Client: The target is nitrogen regulatory protein P-II from Methanomicrobiales: MKKVEAFVRVEKINDVRNAMKAMGHGSMINYDIWYRGTSREINQYNIESLYDFMPKVKVEMVVEDEHVEEIINILCESAFTGNTGDGKIFIIPVEEAIRIQTRENGDMIL

The starting antibody Fv, with VH and VL each numbered sequentially, is: VH: QVQLVQSGAEVKKPGSSVKVSCKASGGTINLYSAHWVRQAPGQGLEWIGRILPGGGITNYNQKFKGRATITADKSTSTAYMELSSLRSEDTAVYYCARMAPKPFPLLSYWGQGTLVTVSS VL: QIQLTQSPSSLSASVGDRVTITCSASSSDSDAYWYQQKPGKAPKAWIYYTDKLASGVPSRFSGSGSGTDYTLTISSLQPEDFATYYCQQTYNNLLTFGGGTKVEIK

The two are predicted to dock like this:
Amino acid sequence: MKKVEAFVRVEKINDVRNAMKAMGHGSMINYDIWYRGTSREINQYNIESLYDFMPKVKVEMVVEDEHVEEIINILCESAFTGNTGDGKIFIIPVEEAIRIQTRENGDMIL
Amino acid sequence: QVQLVQSGAEVKKPGSSVKVSCKASGGTINLYSAHWVRQAPGQGLEWIGRILPGGGITNYNQKFKGRATITADKSTSTAYMELSSLRSEDTAVYYCARMAPKPFPLLSYWGQGTLVTVSS
Amino acid sequence: QIQLTQSPSSLSASVGDRVTITCSASSSDSDAYWYQQKPGKAPKAWIYYTDKLASGVPSRFSGSGSGTDYTLTISSLQPEDFATYYCQQTYNNLLTFGGGTKVEIK
């Protein structure tokens, strides 16, 4: 199993949610963040302050290995504009997932 | 190796509709957007629209909104483009094209093209 | 939806010539994509991310971009390079092709 972390444009989060729901992937966590990107991304936004952070939404999902490629594609296609600052995706191995209610573990709780 | 195979040439009358199919094989290609691009005789490439399979999410060139309908059947790995209210100006070769995981967003795979002739 | 103005619409050149094709976009900071098409054939992906060659593309081809202007360059034209070249950009999942540049033998 993998944790998929994505940093997407604020204006694209509804597109991401709708695409995930339409494809049967409804379980996710998202929350607002401040993000400092690469020098290319900073130049695109022409940020003048000593603080070169910009708002993004972080999306977190834990999925079975077989679904990772599909989730990456959904994120890329639904969050895409083509401009610098579209964001990034990180794929992180998950050692174990545990349901608090039952203490059941592994892919079955996803 | 990914292959895209399109339905055969069609001759249509003005005012009718055409539906072109594009079957994909190989790899995980059915997870990626299917695009439709046309080329009238002696003319350049013109993008019609696209579909993200499974979810039915579509985007269209504004020129074709109301006339073009793009659909997909994930179980058969087949995309379809239907163009209604045909005119002589719609005579063209219609291509399907699909993206790969990388590079993105590049139309890496192209079908052989389907000639649609609209004549009275 | 962005607009792409591609020039020239056609050119005649000899084998060995340096050929440059330009594409101007209404949007800056986006990557450009290029396709090669020979008569009666489907287009082939040629250049992506402005300056990266697709698999199998000869090294005499190069791409570059500055502001909203993008170029495809052939350093030494070969007989197999006579084709039509199209630039392309994508914005918010809407694709636009340039009008094409036909490269012909002189």

Consultant: Every structure and effect on binding here is a computed prediction, presumably a reasonable guess, but not a measurement.

Client: Is F to Y at VH position 104 expected to increase affinity for the target?

Consultant: No; a decrease is expected, so the starting design remains the parent. VH F104 nestles against target C76, E77 and F80, whereas the tyrosine candidate cannot be placed reliably. The added hydroxyl may lack room or a partner there.

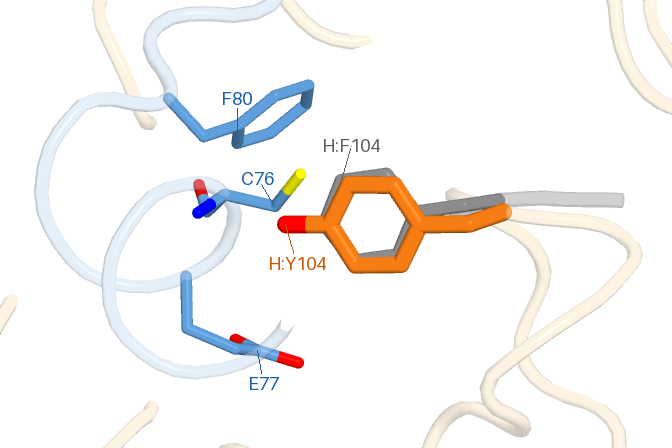
F to Y at VH position 104, with the old side chain gray, the new one orange, and target C76, E77 and F80 blue. The close-ups each come from a single predicted structure, whose polar contacts are dashed; the text goes by what most predictions agree on, which may be fewer bonds.

Client: Would P to F at VH position 105 disrupt binding?

Consultant: Yes, predicted binding is severely disrupted, and proline stays. VH P105 rests on target F80, but with phenylalanine no dependable binding arrangement emerges. A large, rigid ring may crowd this spot.

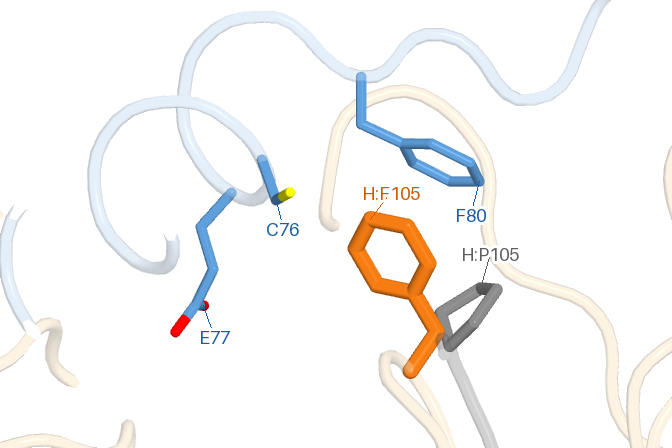
P to F at VH position 105, with target C76, E77 and F80.

Client: Is T to W at VL position 90 an upgrade or a downgrade?

Consultant: A predicted upgrade, and this candidate becomes the parent. Both residues contact target F80, but tryptophan's broad, mostly nonpolar face probably suits that ring better than small, polar threonine.

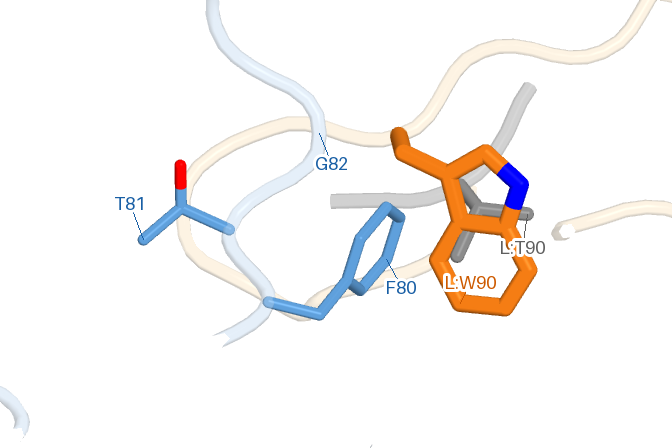
T to W at VL position 90, with target F80, T81 and G82.

Client: Choose one label for W to I at VL position 90: beneficial, detrimental, or neutral.

Consultant: Neutral, by prediction, so the parent keeps tryptophan. Isoleucine retains the contact with target F80 and also reaches G82. This suggests that nonpolar surface matters more here than an aromatic ring.

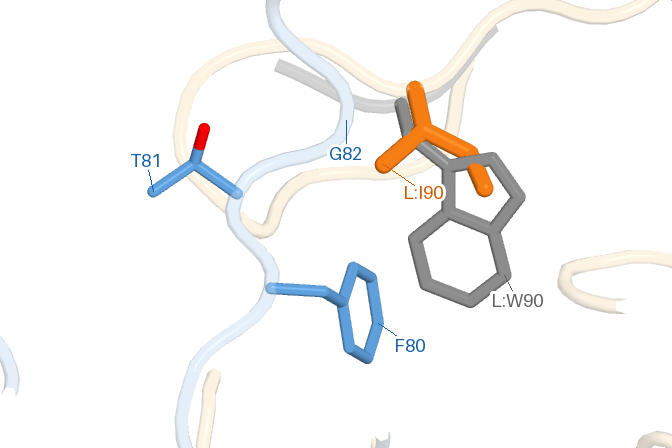
W to I at VL position 90, with target F80, T81 and G82.

Client: Is Y to L at VH position 32 expected to increase affinity?

Consultant: Yes, an increase is expected, and the swap is carried forward. Tyrosine lies against target N73, while leucine touches both N73 and E77. VH P101 also gains contact with target N73, though VH L31 loses target E70. The smaller, branched side chain may fit this helix more closely.

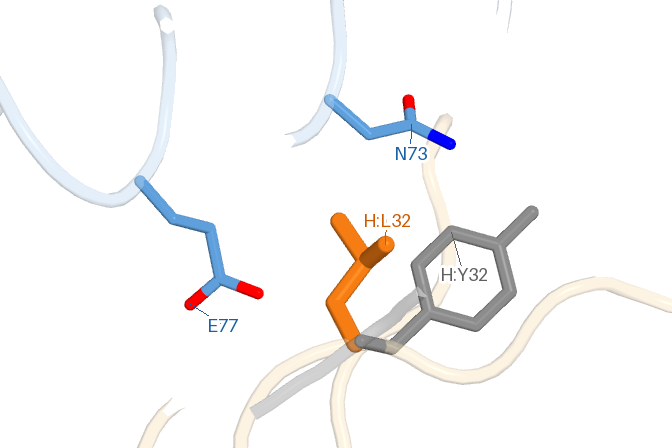
Y to L at VH position 32, with target N73 and E77.

Client: Would combining S to Y at VH position 33, P to V at VH position 101 and D to Y at VL position 31 disrupt binding?

Consultant: Yes, modelled binding suffers badly, and the parent stands. VH S33 hydrogen-bonds to target E77 through both backbone and side chain; tyrosine leans on E77 but keeps only the backbone bond. VH V101 merely grazes target N73, where proline sits snugly. VL Y31 brushes target R40, replacing an aspartate with no steady contact in this parent. The lost hydrogen bond is a plausible cause, but the swaps cannot be judged separately.

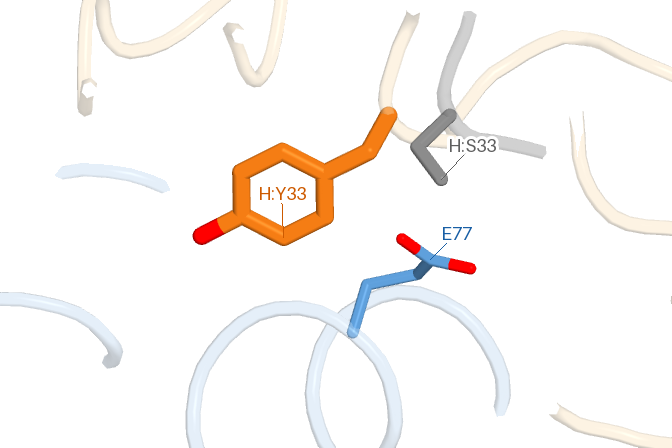
S to Y at VH position 33, with target E77.

Client: Is W to T at VL position 90 an upgrade or a downgrade?

Consultant: A large predicted downgrade, so tryptophan stays. Threonine touches target F80, as tryptophan does, plus G82. Isoleucine has those same partners without the penalty, so the contacts alone don't explain it. The likely difference is that tryptophan and isoleucine are both more hydrophobic.

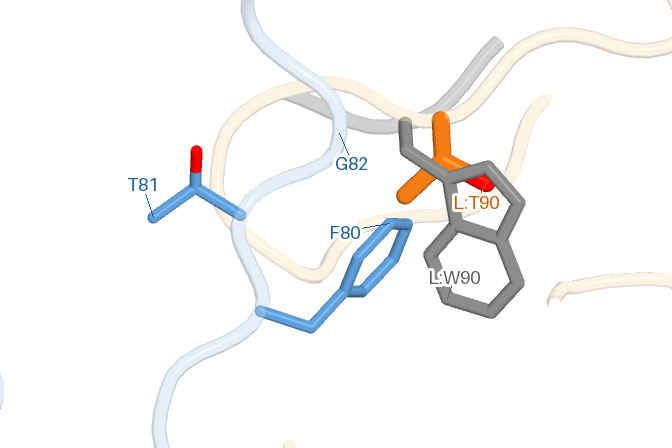
W to T at VL position 90, with target F80, T81 and G82.

Client: Is I to A at VH position 57 beneficial, detrimental, or neutral?

Consultant: Neutral in the prediction, and the parent is unchanged. Isoleucine rests on target D15, which alanine scarcely reaches. VH L52 picks up that contact, perhaps compensating, and a nonpolar group against a charged aspartate may contribute little anyway.

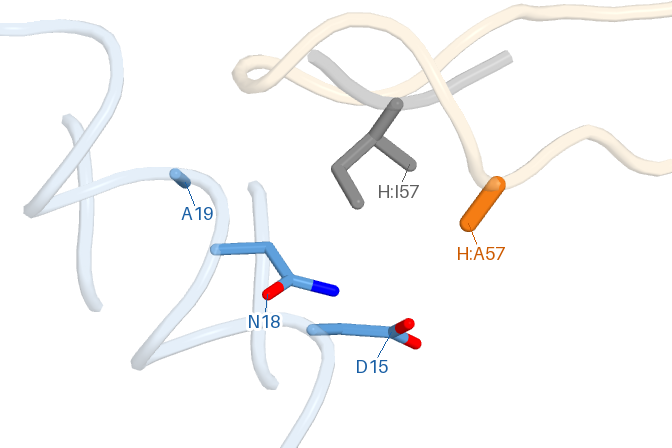
I to A at VH position 57, with target D15, N18 and A19.

Client: Is Y to L at VL position 91 expected to increase affinity?

Consultant: No; a decrease is expected, so tyrosine is retained. Its ring lies against target N83, while leucine only skims T81 and N83. VL S30 also loses its hydrogen bond to the backbone of target G82. The flat ring probably supports this target loop better.

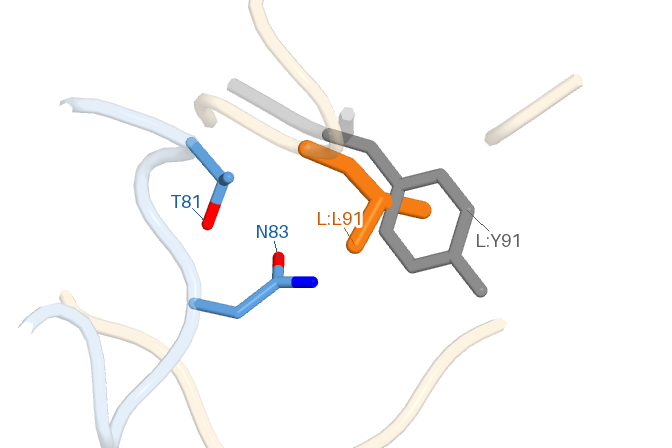
Y to L at VL position 91, with target T81 and N83.

Client: Would P to L at VH position 105 disrupt binding?

Consultant: No, predicted binding looks undisturbed, though the parent keeps proline. Both residues sit against target F80. VH R50 gains contact with that ring and a hydrogen bond to the backbone of target E77, while some packing elsewhere is lost. Leucine may adapt to a space that phenylalanine cannot.

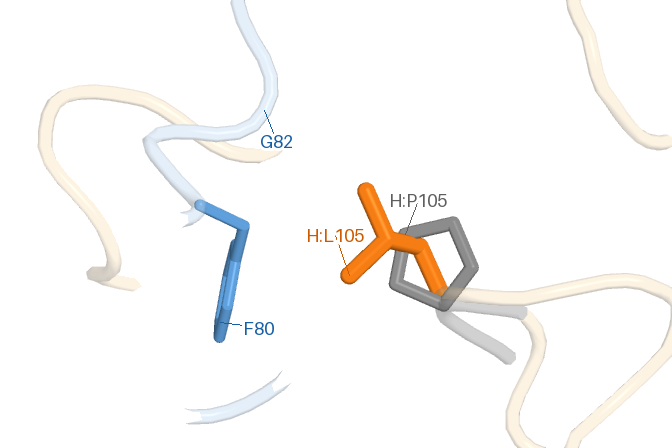
P to L at VH position 105, with target F80 and G82.

Client: Is S to H at VH position 33 an upgrade or a downgrade?

Consultant: A steep predicted downgrade, so serine stays. The histidine candidate has no trustworthy placement, leaving its contacts unknown. Serine's small hydroxyl suits the carboxylate of target E77, and a ring probably cannot reproduce that close geometry.

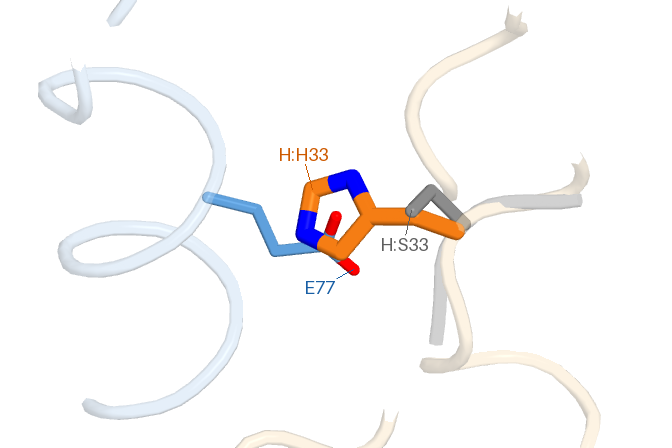
S to H at VH position 33, laid onto the parent's pose, with target E77.

Client: Choose beneficial, detrimental, or neutral for this combination: S to Y at VH position 33, F to A at VH position 104 and D to E at VL position 31.

Consultant: Strongly detrimental, as computed, and none is kept. VH Y33 touches target E77 without serine's hydrogen bonds, and VH A104 gives up phenylalanine's packing on target C76, E77 and F80. Neither acid at VL position 31 has a stable partner. The binder also shifts on the target. Either VH swap could be costly, but this candidate isolates neither.

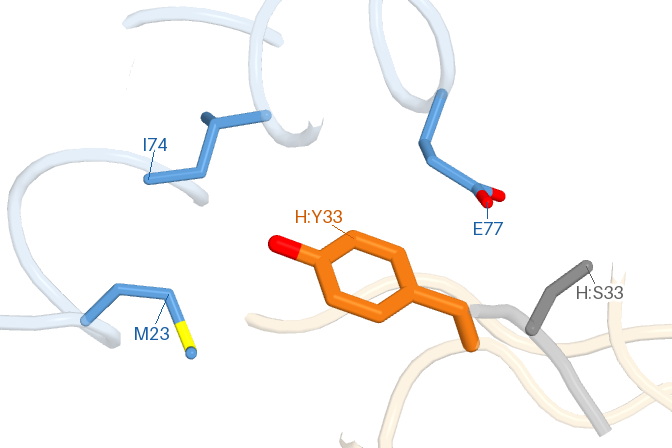
S to Y at VH position 33, with target M23, I74 and E77.

Client: Is N to D at VL position 92 expected to increase affinity?

Consultant: No; no change is expected, and asparagine remains. Aspartate loses the hydrogen bond to target N83 but preserves the backbone-to-backbone bond with target T81. That bond needs no particular side chain, which may explain the tolerance.

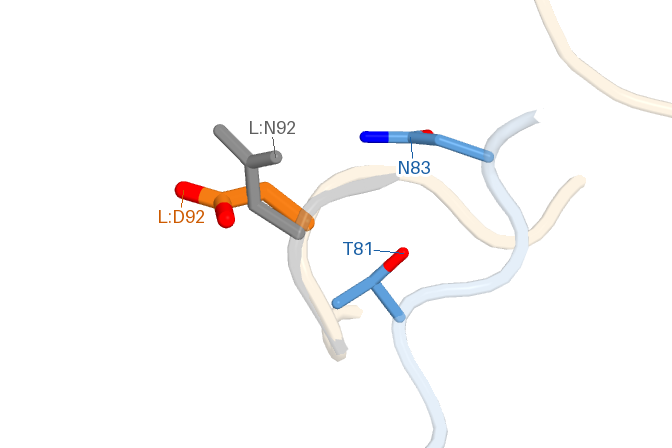
N to D at VL position 92, with target T81 and N83.

Client: Would G to V at VH position 54, P to L at VH position 105 and N to S at VL position 93 together disrupt binding?

Consultant: No, they enhance predicted binding, making this candidate the parent. VH G54 hardly reaches target A22 and M23, whereas valine settles onto a nonpolar patch of A19, A22, M23 and I74. VH L105 maintains the contact with target F80. VL S93 keeps asparagine's backbone bond to target T81 and adds hydrogen bonds to target K12 and the F80 backbone, though VL Y91 loses target N83. Since the leucine swap alone is neutral, the other two may supply the gain, but neither is tested by itself.

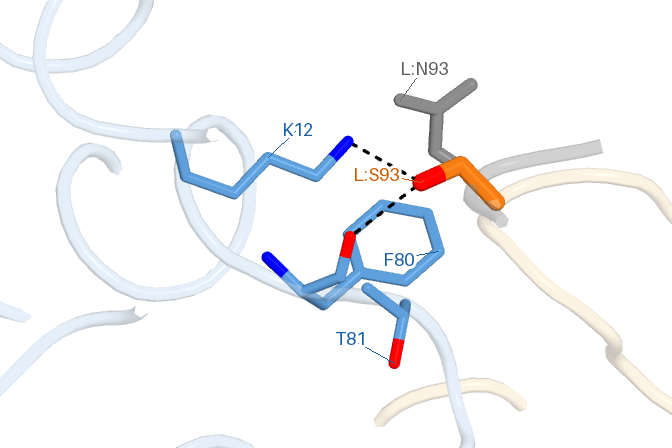
N to S at VL position 93, with target K12, F80 and T81.

Client: Is the candidate with S to Y at VH position 33, P to L at VH position 101 and W to I at VL position 90 an upgrade or a downgrade?

Consultant: A major predicted downgrade, so the parent holds. There, VH S33 bonds to target E77, VH P101 meets target N73, and VL W90 covers target F80 and G82. This candidate yields no credible complex to compare. Every candidate with a ring at VH position 33 fares badly, which casts suspicion on tyrosine without clearing the other swaps.

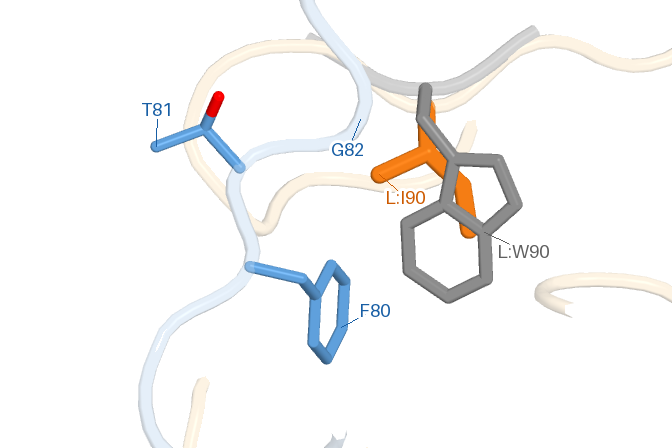
W to I at VL position 90, laid onto the parent's pose, with target F80, T81 and G82.

Client: Which design ranks best overall?

Consultant: The current parent, which ranks far above the start and has a confidently predicted interface. It carries VH L32, V54 and L105 with VL W90 and S93: VH: QVQLVQSGAEVKKPGSSVKVSCKASGGTINLLSAHWVRQAPGQGLEWIGRILPVGGITNYNQKFKGRATITADKSTSTAYMELSSLRSEDTAVYYCARMAPKPFLLLSYWGQGTLVTVSS VL: QIQLTQSPSSLSASVGDRVTITCSASSSDSDAYWYQQKPGKAPKAWIYYTDKLASGVPSRFSGSGSGTDYTLTISSLQPEDFATYYCQQWYNSLLTFGGGTKVEIK

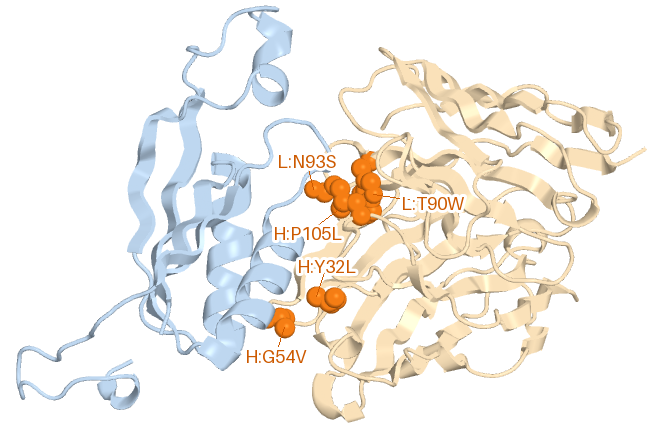
The whole final complex, with the target pale blue, the binder pale orange and side chains that differ from the start as orange spheres.

Client: What does this target want from a binder?

Consultant: The predictions favor an interface centered on target E77 and F80. For E77, they favor a small hydrogen-bonding serine at VH position 33 and leucine at 32, with VH R50 supplying a salt bridge. Around target F80, they favor hydrophobic side chains: VH F104, proline or leucine at VH position 105, and tryptophan or isoleucine at VL position 90. Tyrosine is preferred to leucine at VL position 91. VH V54 on the nonpolar helical patch and VL S93 by the target loop are supported only as part of a combination.

Alanine at VH position 57 and aspartate at VL position 92 look tolerated. The predictions disfavor rings at VH position 33, tyrosine at VH position 104, phenylalanine at VH position 105 and small, polar threonine at VL position 90.